Q: How does the starting antibody Fv sit on its target, small ribosomal subunit protein eS6 from Thermoplasma volcanium?

Target: MANSLAIIADPKTGKTYKREIPSERMSSLIGRKIGEEVDGVFFDLVGYKMKITGGSSVDGFAMRPDLQTQGKKQILVKYTSGYRGKNGIRKRITARGSIIGSDITQINLKITQYGPTPIEEKKDDQQA

Starting design: VH: EVQLVQSGAEVKKPGSSVKVSCKASGGTFGNFGVSWVRQAPGQGLEWMGVIITIYGSANYAQKFQGRVTITADESTSTAYMELSSLRSEDTAVYYCARRNLTSQALDYWGQGTLVTVSS VL: NFMLTQPHSVSESPGKTVTISCTRSSGDIRGSAVQWYQQRPGSAPTTVIYEDDQRPSGVPDRFSGSIDSSSNSASLTISGLKTEDEADYYCQSSDDYHRTKVFGGGTKLTVL

Predicted starting complex, target first:
């Protein structure tokens, strides 16, 4: 299993940090879900805690917090603000659930508790 | 309608490398994965790898690990596939492909790039 | 890693029905969605079935897909066969653990 990417948001400064998650550590995140708090040690950020806010699969499907499953599922959607179809039209789409699986290549997190050492900026940090 | 436009055909010698480009026209790749798929003459489709261009995150089929490098330049909406240590068995048409917005299907395909490796 | 095995070729007469199988070597066929692509000579593949049994807009309803969990396989069925259906057909699934896509070996359909 290849490494995954963590995108860590710092709500105090508005900065973001990119860190690789080695496959060994990724196996400890499988089964966790959006909204769950994790220890910053997974990202070499001792003393920090952070909450999983989202992620993306290898094919770029964004995780949905409202879908309590691992992997991709077809769901029926009605008229919504993101879907501007006619009233009463239902469309089958593929969505990715909120539970981290081996297909998740990007995990979004936000810092909820700060550790004693400031986060060291790296070259790829702050990229959208 | 996004269209995927690939670089032109190439003739290479064994042991060299080739780099094929795939540019999104009429749109961008965004956070969609861009897959690379090859097809040797008279043979089937073979998936090589994928990149999410906005993040630069690539994943490769085991067969090509160590020989393939997939990269992207988001500012130009272009993905690249580089295959090194070429052999005659690498003679193939190389496609880039992107999934549909709402499904897992690879609905957008480039026109293909013929790479010929001859001694 | 798993493989998807298809027959090398199938043939059938116009107006008849053909079924192309796609058997998964390990793990459950239902573990990932199956796509089917049609490829004519000199052209890129096009999708005829996605996510097991769904047809893209513009694909005739004589194309259908199915899953048979007892044989660990997917099938593409083409009824009312036309000469224009002569092409190569590929199934495709995903291997989420290895973060890869897997194509079947392909099936040449001949319409006699």

A: Every gain, loss or unchanged result here is a computed estimate, as are the structures, and none is measured. Numbering runs sequentially along each chain, with binder residues marked VH or VL.

Both chains meet the target loop from V58 to F61. VH I52 rests against target V58 and G60, VH G33 and R99 hydrogen-bond to the loop's backbone, and VL K101 forms a salt bridge with target D59. VL R99 reaches the target's N-terminus and its S102 to T105 stretch, while VL D96 pairs with target K72. Along the target's strands, VH Y55 meets Q106, VH T102 meets I93 and T94, VL E51 bonds to Q74 and T94, and VL Q54 bonds to R92. This design is the first reference, and any mutant that outranks the reference replaces it.

Q: What happens with VH I52→F and VL D96→Y together?

A: Predicted binding is far weaker. The mutant has no reliable placement, so its contacts cannot be read. Tyrosine removes the charge that pairs with target K72, and phenylalanine may crowd target V58 and G60, but either swap could be responsible.

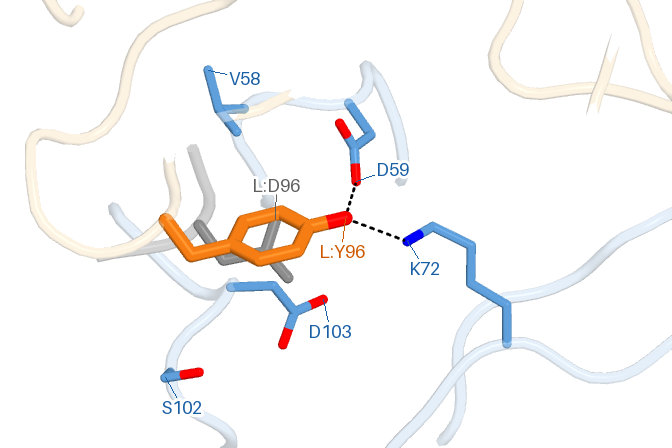
VL D96→Y, with the old binder laid onto the new pose, shows the old side chain in gray, the new in orange, and target V58, D59, K72, S102 and D103 in blue. The close-ups each come from a single predicted structure, whose polar contacts are dashed; a bond that most other predictions lack is treated as absent in the text.

Q: How does VH N59→M fare?

A: It ranks lower and is dropped. In CDR-H2, asparagine only grazes target A2 and V58, whereas methionine settles against V58 and T105. Other packing appears too, though VL E51 loses its packing with target Q74. The contacts do not clearly explain the decline, and added packing is no guarantee of improvement.

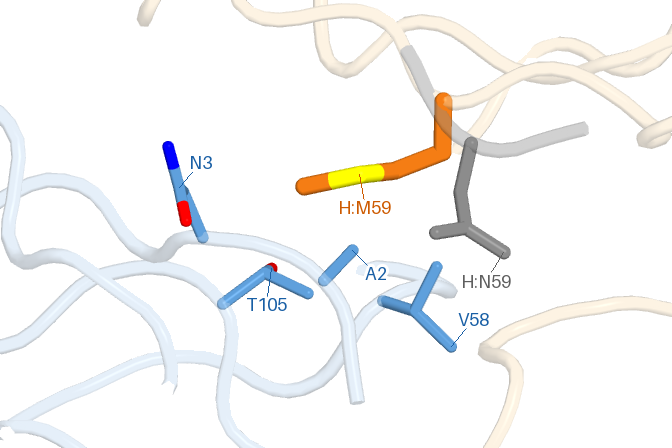
VH N59→M is shown with target A2, N3, V58 and T105.

Q: And VL Y97→T, in CDR-L3?

A: The predicted effect is neutral, so the reference stays. Both side chains just brush target M1 and S102, which suggests the aromatic ring contributes little here.

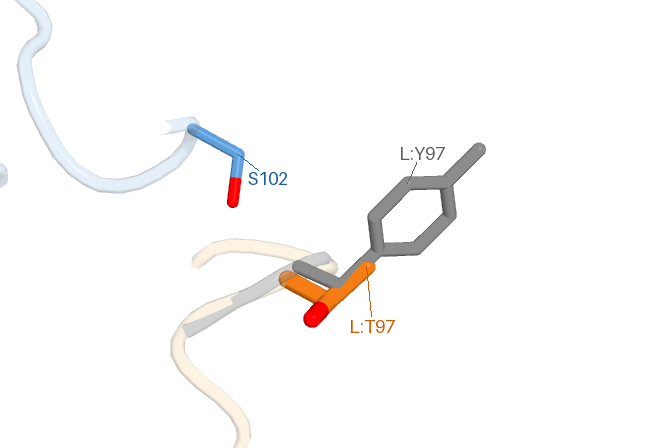
VL Y97→T appears beside target S102.

Q: What about pairing VH T102→S with VL K101→M?

A: That is expected to hurt badly, and the binder's position becomes uncertain. Methionine cannot replace lysine's salt bridge to target D59, while serine lacks a methyl group that may help threonine fit against target I93. The lost charge is a plausible cause, although the pair does not isolate it.

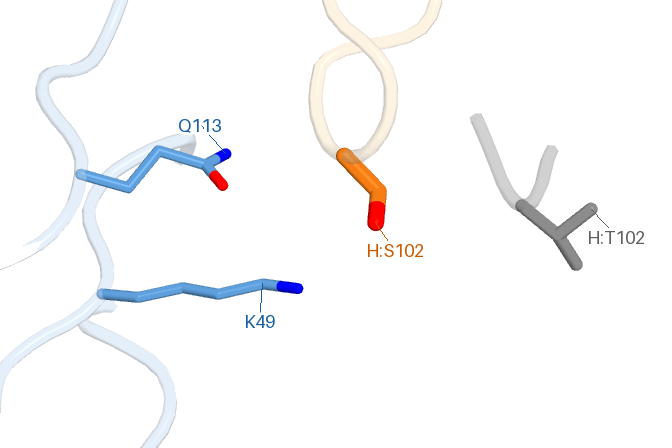
VH T102→S is drawn with target K49 and Q113, the old binder overlaid on the new pose.

Q: What does VL R99→I do alone?

A: It is predicted to impair binding severely, leaving no trustworthy pose. This CDR-L3 arginine hydrogen-bonds to target S4 and the backbone of A2, N3, S102 and I104, and lies against M1, V58 and T105. Isoleucine has neither its reach nor its side-chain hydrogen-bond donors, so the swap probably removes an anchor.

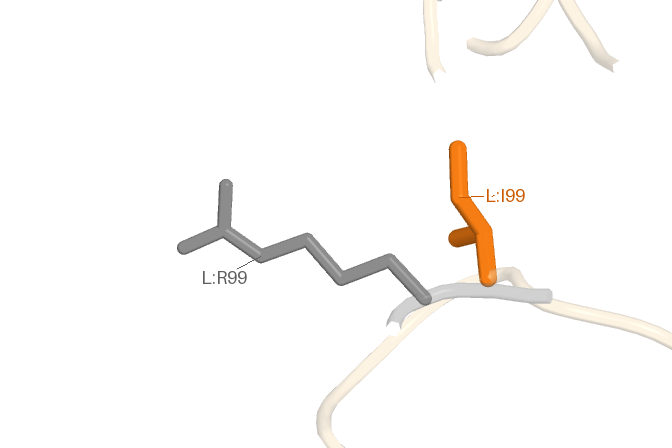
VL R99→I is shown with the old binder laid onto the new pose and no target residue near enough to draw.

Q: Back at VL 97, how does Y97→H compare?

A: It ranks about level and is not kept. Histidine makes the same glancing contact with target M1 and S102. With tyrosine, threonine and histidine all faring alike, the position looks tolerant.

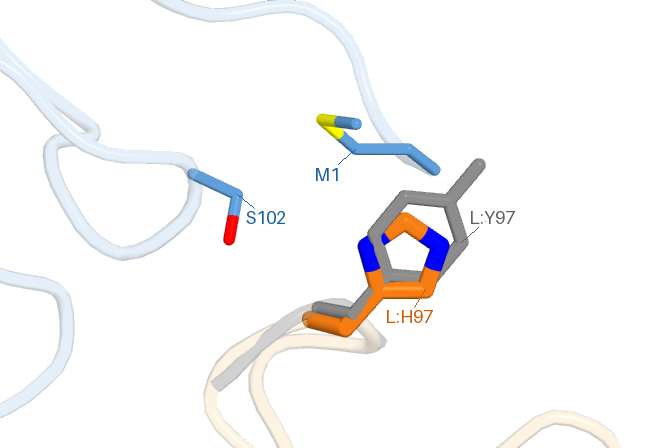
VL Y97→H sits near target M1 and S102.

Q: What comes of VH T102→E, in CDR-H3?

A: Predicted binding is essentially unchanged, and the reference holds. Glutamate retains the packing against target I93 and the backbone bond to T94, and adds a salt bridge to K91. Meanwhile VL Q54 loses its hydrogen bond to target R92, which may offset the gain.

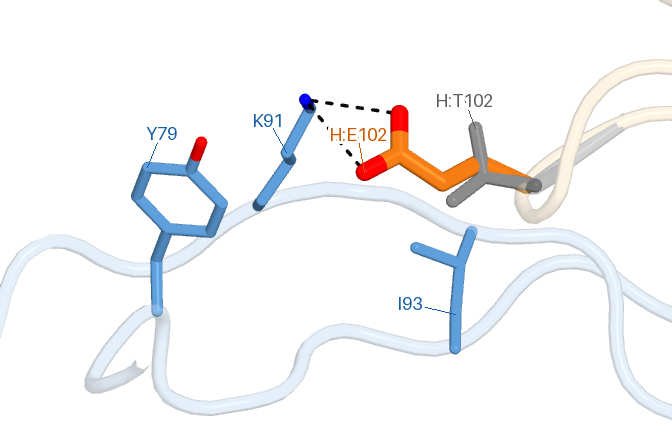
VH T102→E is shown among target Y79, K91 and I93.

Q: And VH T102→D combined with VH S103→G?

A: The predicted effect is positive, and this mutant becomes the reference. Local contacts do not explain it: aspartate only skims target K91, I93 and T94, and glycine, like serine, hardly meets F61 and T94. Elsewhere, VH N31 bonds to the backbone of target G60, VH I52 and Y55 gain packing, and VH G33 loses its bond to target D59. Glycine may let CDR-H3 settle differently, but neither swap can take sole credit.

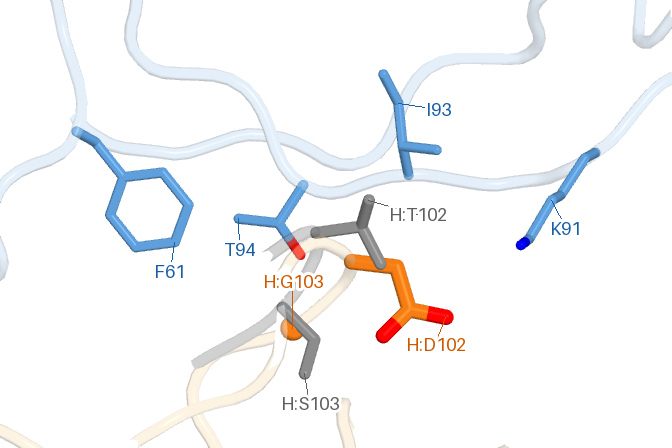
VH T102→D and S103→G appear with target F61, K91, I93 and T94.

Q: On that background, what does VL S94→D do?

A: It is expected to help slightly and is carried forward. Serine at this CDR-L3 site has no consistent target partner, whereas aspartate forms a salt bridge with target K72. It also lies near the negative charge of target D59, which may limit the benefit. The backbone bond between VH G33 and target D59 returns, and VH S57 bonds to target Q106, while the contacts just gained by VH N31, I52 and Y55 fade.

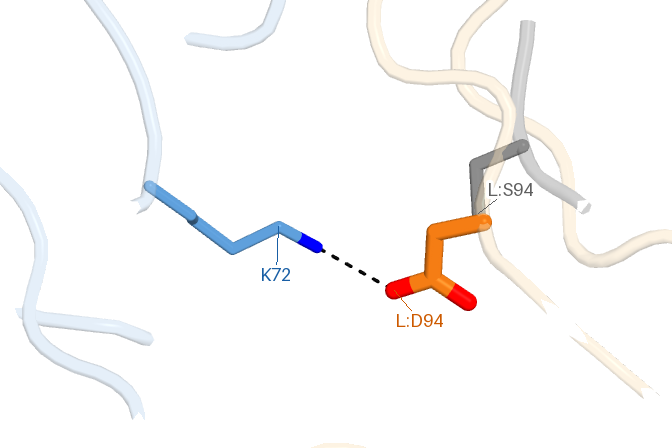
VL S94→D is drawn beside target K72.

Q: How about VH L101→R?

A: This mutant ranks slightly higher and takes over as the reference. Neither leucine nor arginine holds a steady contact with the target from this CDR-H3 position, so the contacts leave the small gain unexplained.

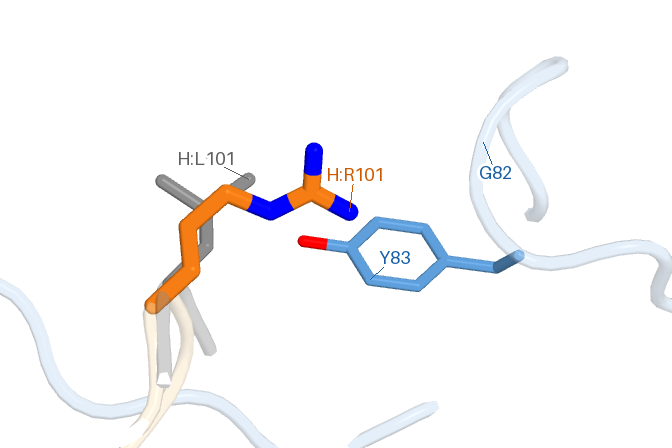
VH L101→R is shown near target G82 and Y83.

Q: What if VH F32→R comes with VH R101→T?

A: The predicted effect is negligible, and neither is adopted. At VH 32, in CDR-H1, both side chains merely graze target D59. The new threonine lightly touches target F61, and VH R99 loses its packing against target D59. Both swapped positions seem peripheral.

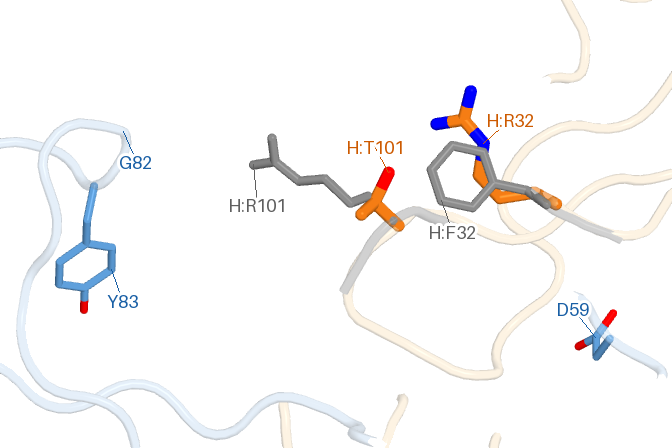
VH R101→T and F32→R appear with target D59, G82 and Y83.

Q: Where does VH S57→T rank?

A: About even with the reference, which keeps its serine. Threonine preserves the hydroxyl and the hydrogen bond from CDR-H2 to target Q106, and adds packing against L5. CDR-H3 gains contacts with target G82 to R84, but VH D102 loses a salt bridge to target K91 that the reference has by now. These shifts may cancel.

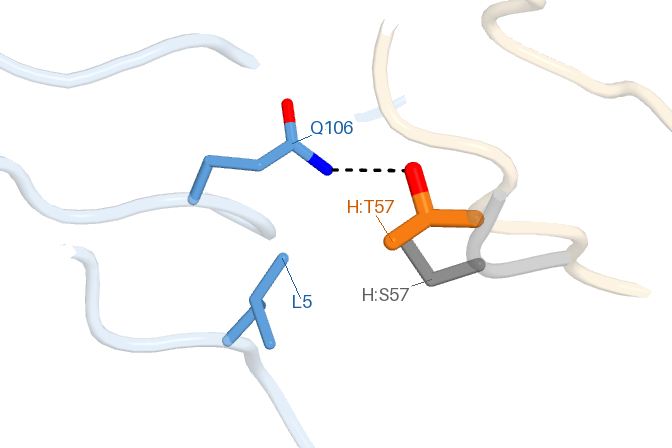
VH S57→T is shown with target L5 and Q106.

Q: What is the result of VH R101→E plus VL D53→Q?

A: Predicted binding hardly moves, so the reference stands. Glutamate bonds to the backbone of target Y83, where arginine has no steady partner. In CDR-L2, glutamine gives up aspartate's salt bridge to target R92, and VL E51 loses its hydrogen bond to target Q74. A gain could be masking a loss, or both could be minor.

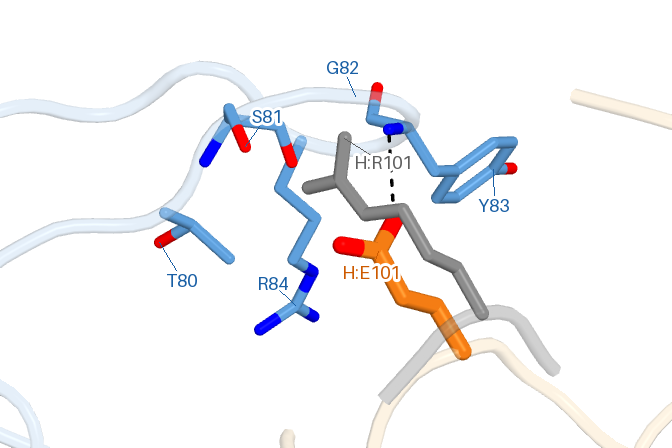
VH R101→E is drawn beside target T80 through R84.

Q: Next door in CDR-L2, what about VL Q54→N?

A: It is expected to make little difference and is left out. Glutamine lies against target R92, while the shorter asparagine scarcely reaches R92 or Q74. The salt bridge from VL D53 to target R92 also goes, again suggesting that this pair is dispensable.

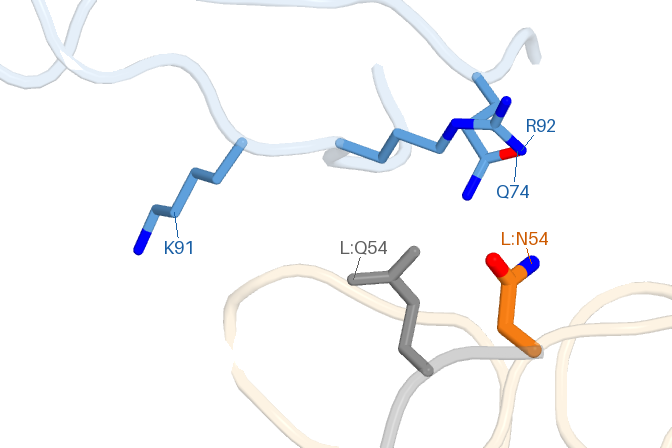
VL Q54→N appears with target Q74, K91 and R92.

Q: How do VH I52→Y and VL R99→F do together?

A: The predicted effect is strongly negative, with no dependable pose. Phenylalanine cannot supply arginine's hydrogen bonds, which fits the isoleucine result at VL 99. Tyrosine may also be too bulky against target V58 and G60, but VH 52 is never changed alone, so its share is unknown.

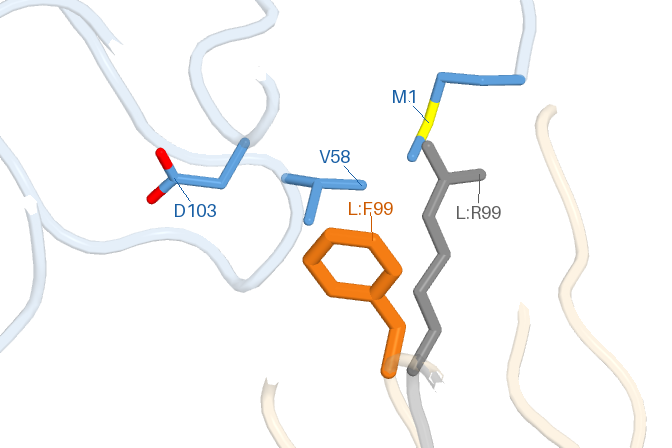
VL R99→F is shown with target M1, V58 and D103, the old binder superposed on the new pose.

Q: And VH R99→Y with VL K101→R?

A: The mutant ranks far lower and cannot be placed with confidence. In the reference, both residues form salt bridges with target D59, and VH R99, in CDR-H3, also bonds to the backbone of target D59 and G60 and rests against F61. Tyrosine removes a positive charge, while arginine at VL 101 keeps the charge but changes its shape. Either could upset the fit around this loop.

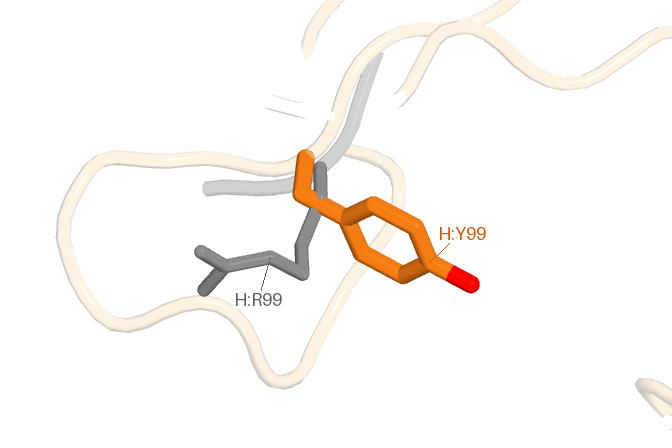
VH R99→Y is shown with the old binder overlaid on the new pose and no target residue within drawing range.

Q: What follows from VH Y55→L?

A: Predicted binding is much the same, and tyrosine stays. Its ring spans target I7 and Q106 from CDR-H2, whereas leucine keeps only the Q106 contact. The salt bridge from VH D102 to target K91 also drops out, apparently at little cost.

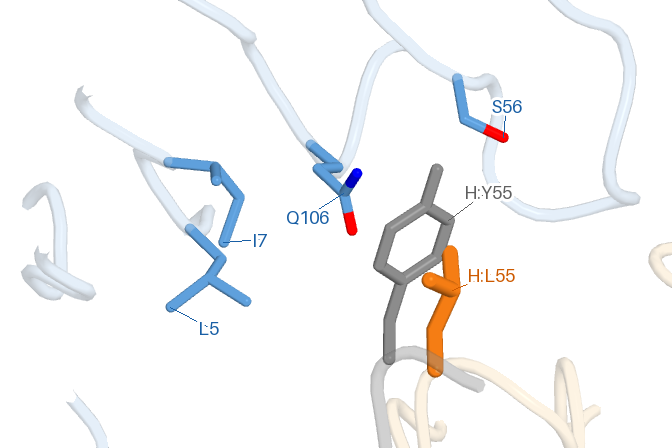
VH Y55→L sits among target L5, I7, S56 and Q106.

Q: What does VH Q104→S do?

A: It is predicted to improve binding slightly and joins the reference. Glutamine at this CDR-H3 position leans on target F61, K72 and T94, and serine trades that packing for a hydrogen bond to K72. A compact polar group may suit the space better, even though VH R99 loses its salt bridge to target D59.

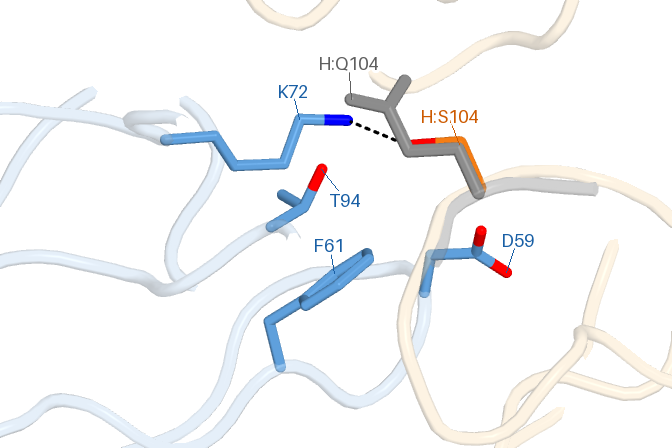
VH Q104→S is drawn with target D59, F61, K72 and T94.

Q: Which design ranks highest overall?

A: This latest reference, carrying VH L101→R, T102→D, S103→G and Q104→S, plus VL S94→D. Its predicted binding is far stronger than the starting design's, and its interface is modelled with confidence.

Final design: VH: EVQLVQSGAEVKKPGSSVKVSCKASGGTFGNFGVSWVRQAPGQGLEWMGVIITIYGSANYAQKFQGRVTITADESTSTAYMELSSLRSEDTAVYYCARRNRDGSALDYWGQGTLVTVSS VL: NFMLTQPHSVSESPGKTVTISCTRSSGDIRGSAVQWYQQRPGSAPTTVIYEDDQRPSGVPDRFSGSIDSSSNSASLTISGLKTEDEADYYCQSDDDYHRTKVFGGGTKLTVL

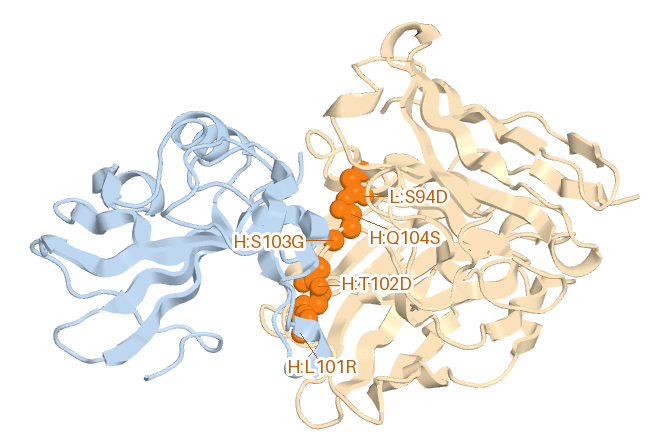
The whole final complex shows the target in pale blue and the binder in pale orange, with side chains that differ from the start as orange spheres.

Q: So what does this target want from a binder?

A: The predictions most clearly favor arginine at VL 99, whose long side chain donates hydrogen bonds to both the target's N-terminus and its S102 to I104 loop. They also favor keeping the positive VH R99 and VL K101 around target D59, and the aliphatic VH I52 against target V58 and G60, though that evidence comes only from paired swaps.

Around target K72, they favor acidic or small polar partners: aspartates at VL 94 and 96 and serine at VH 104. VH D102 and G103 are favored as a pair, and in the final model the aspartate bridges to target K91 while its backbone bonds to T94. Arginine at VH 101 has a slight, unexplained edge over leucine, despite ending up near the like charge of target K91. VL 54 and 97 and VH 55 and 57 tolerate the alternatives tried.

The predictions argue against hydrophobic replacements for VL R99, methionine at VH 59, and combinations that put aromatic rings at VH 52 or disturb the basic residues around target D59. An extra contact at the edge counts for little by comparison with preserving that polar core.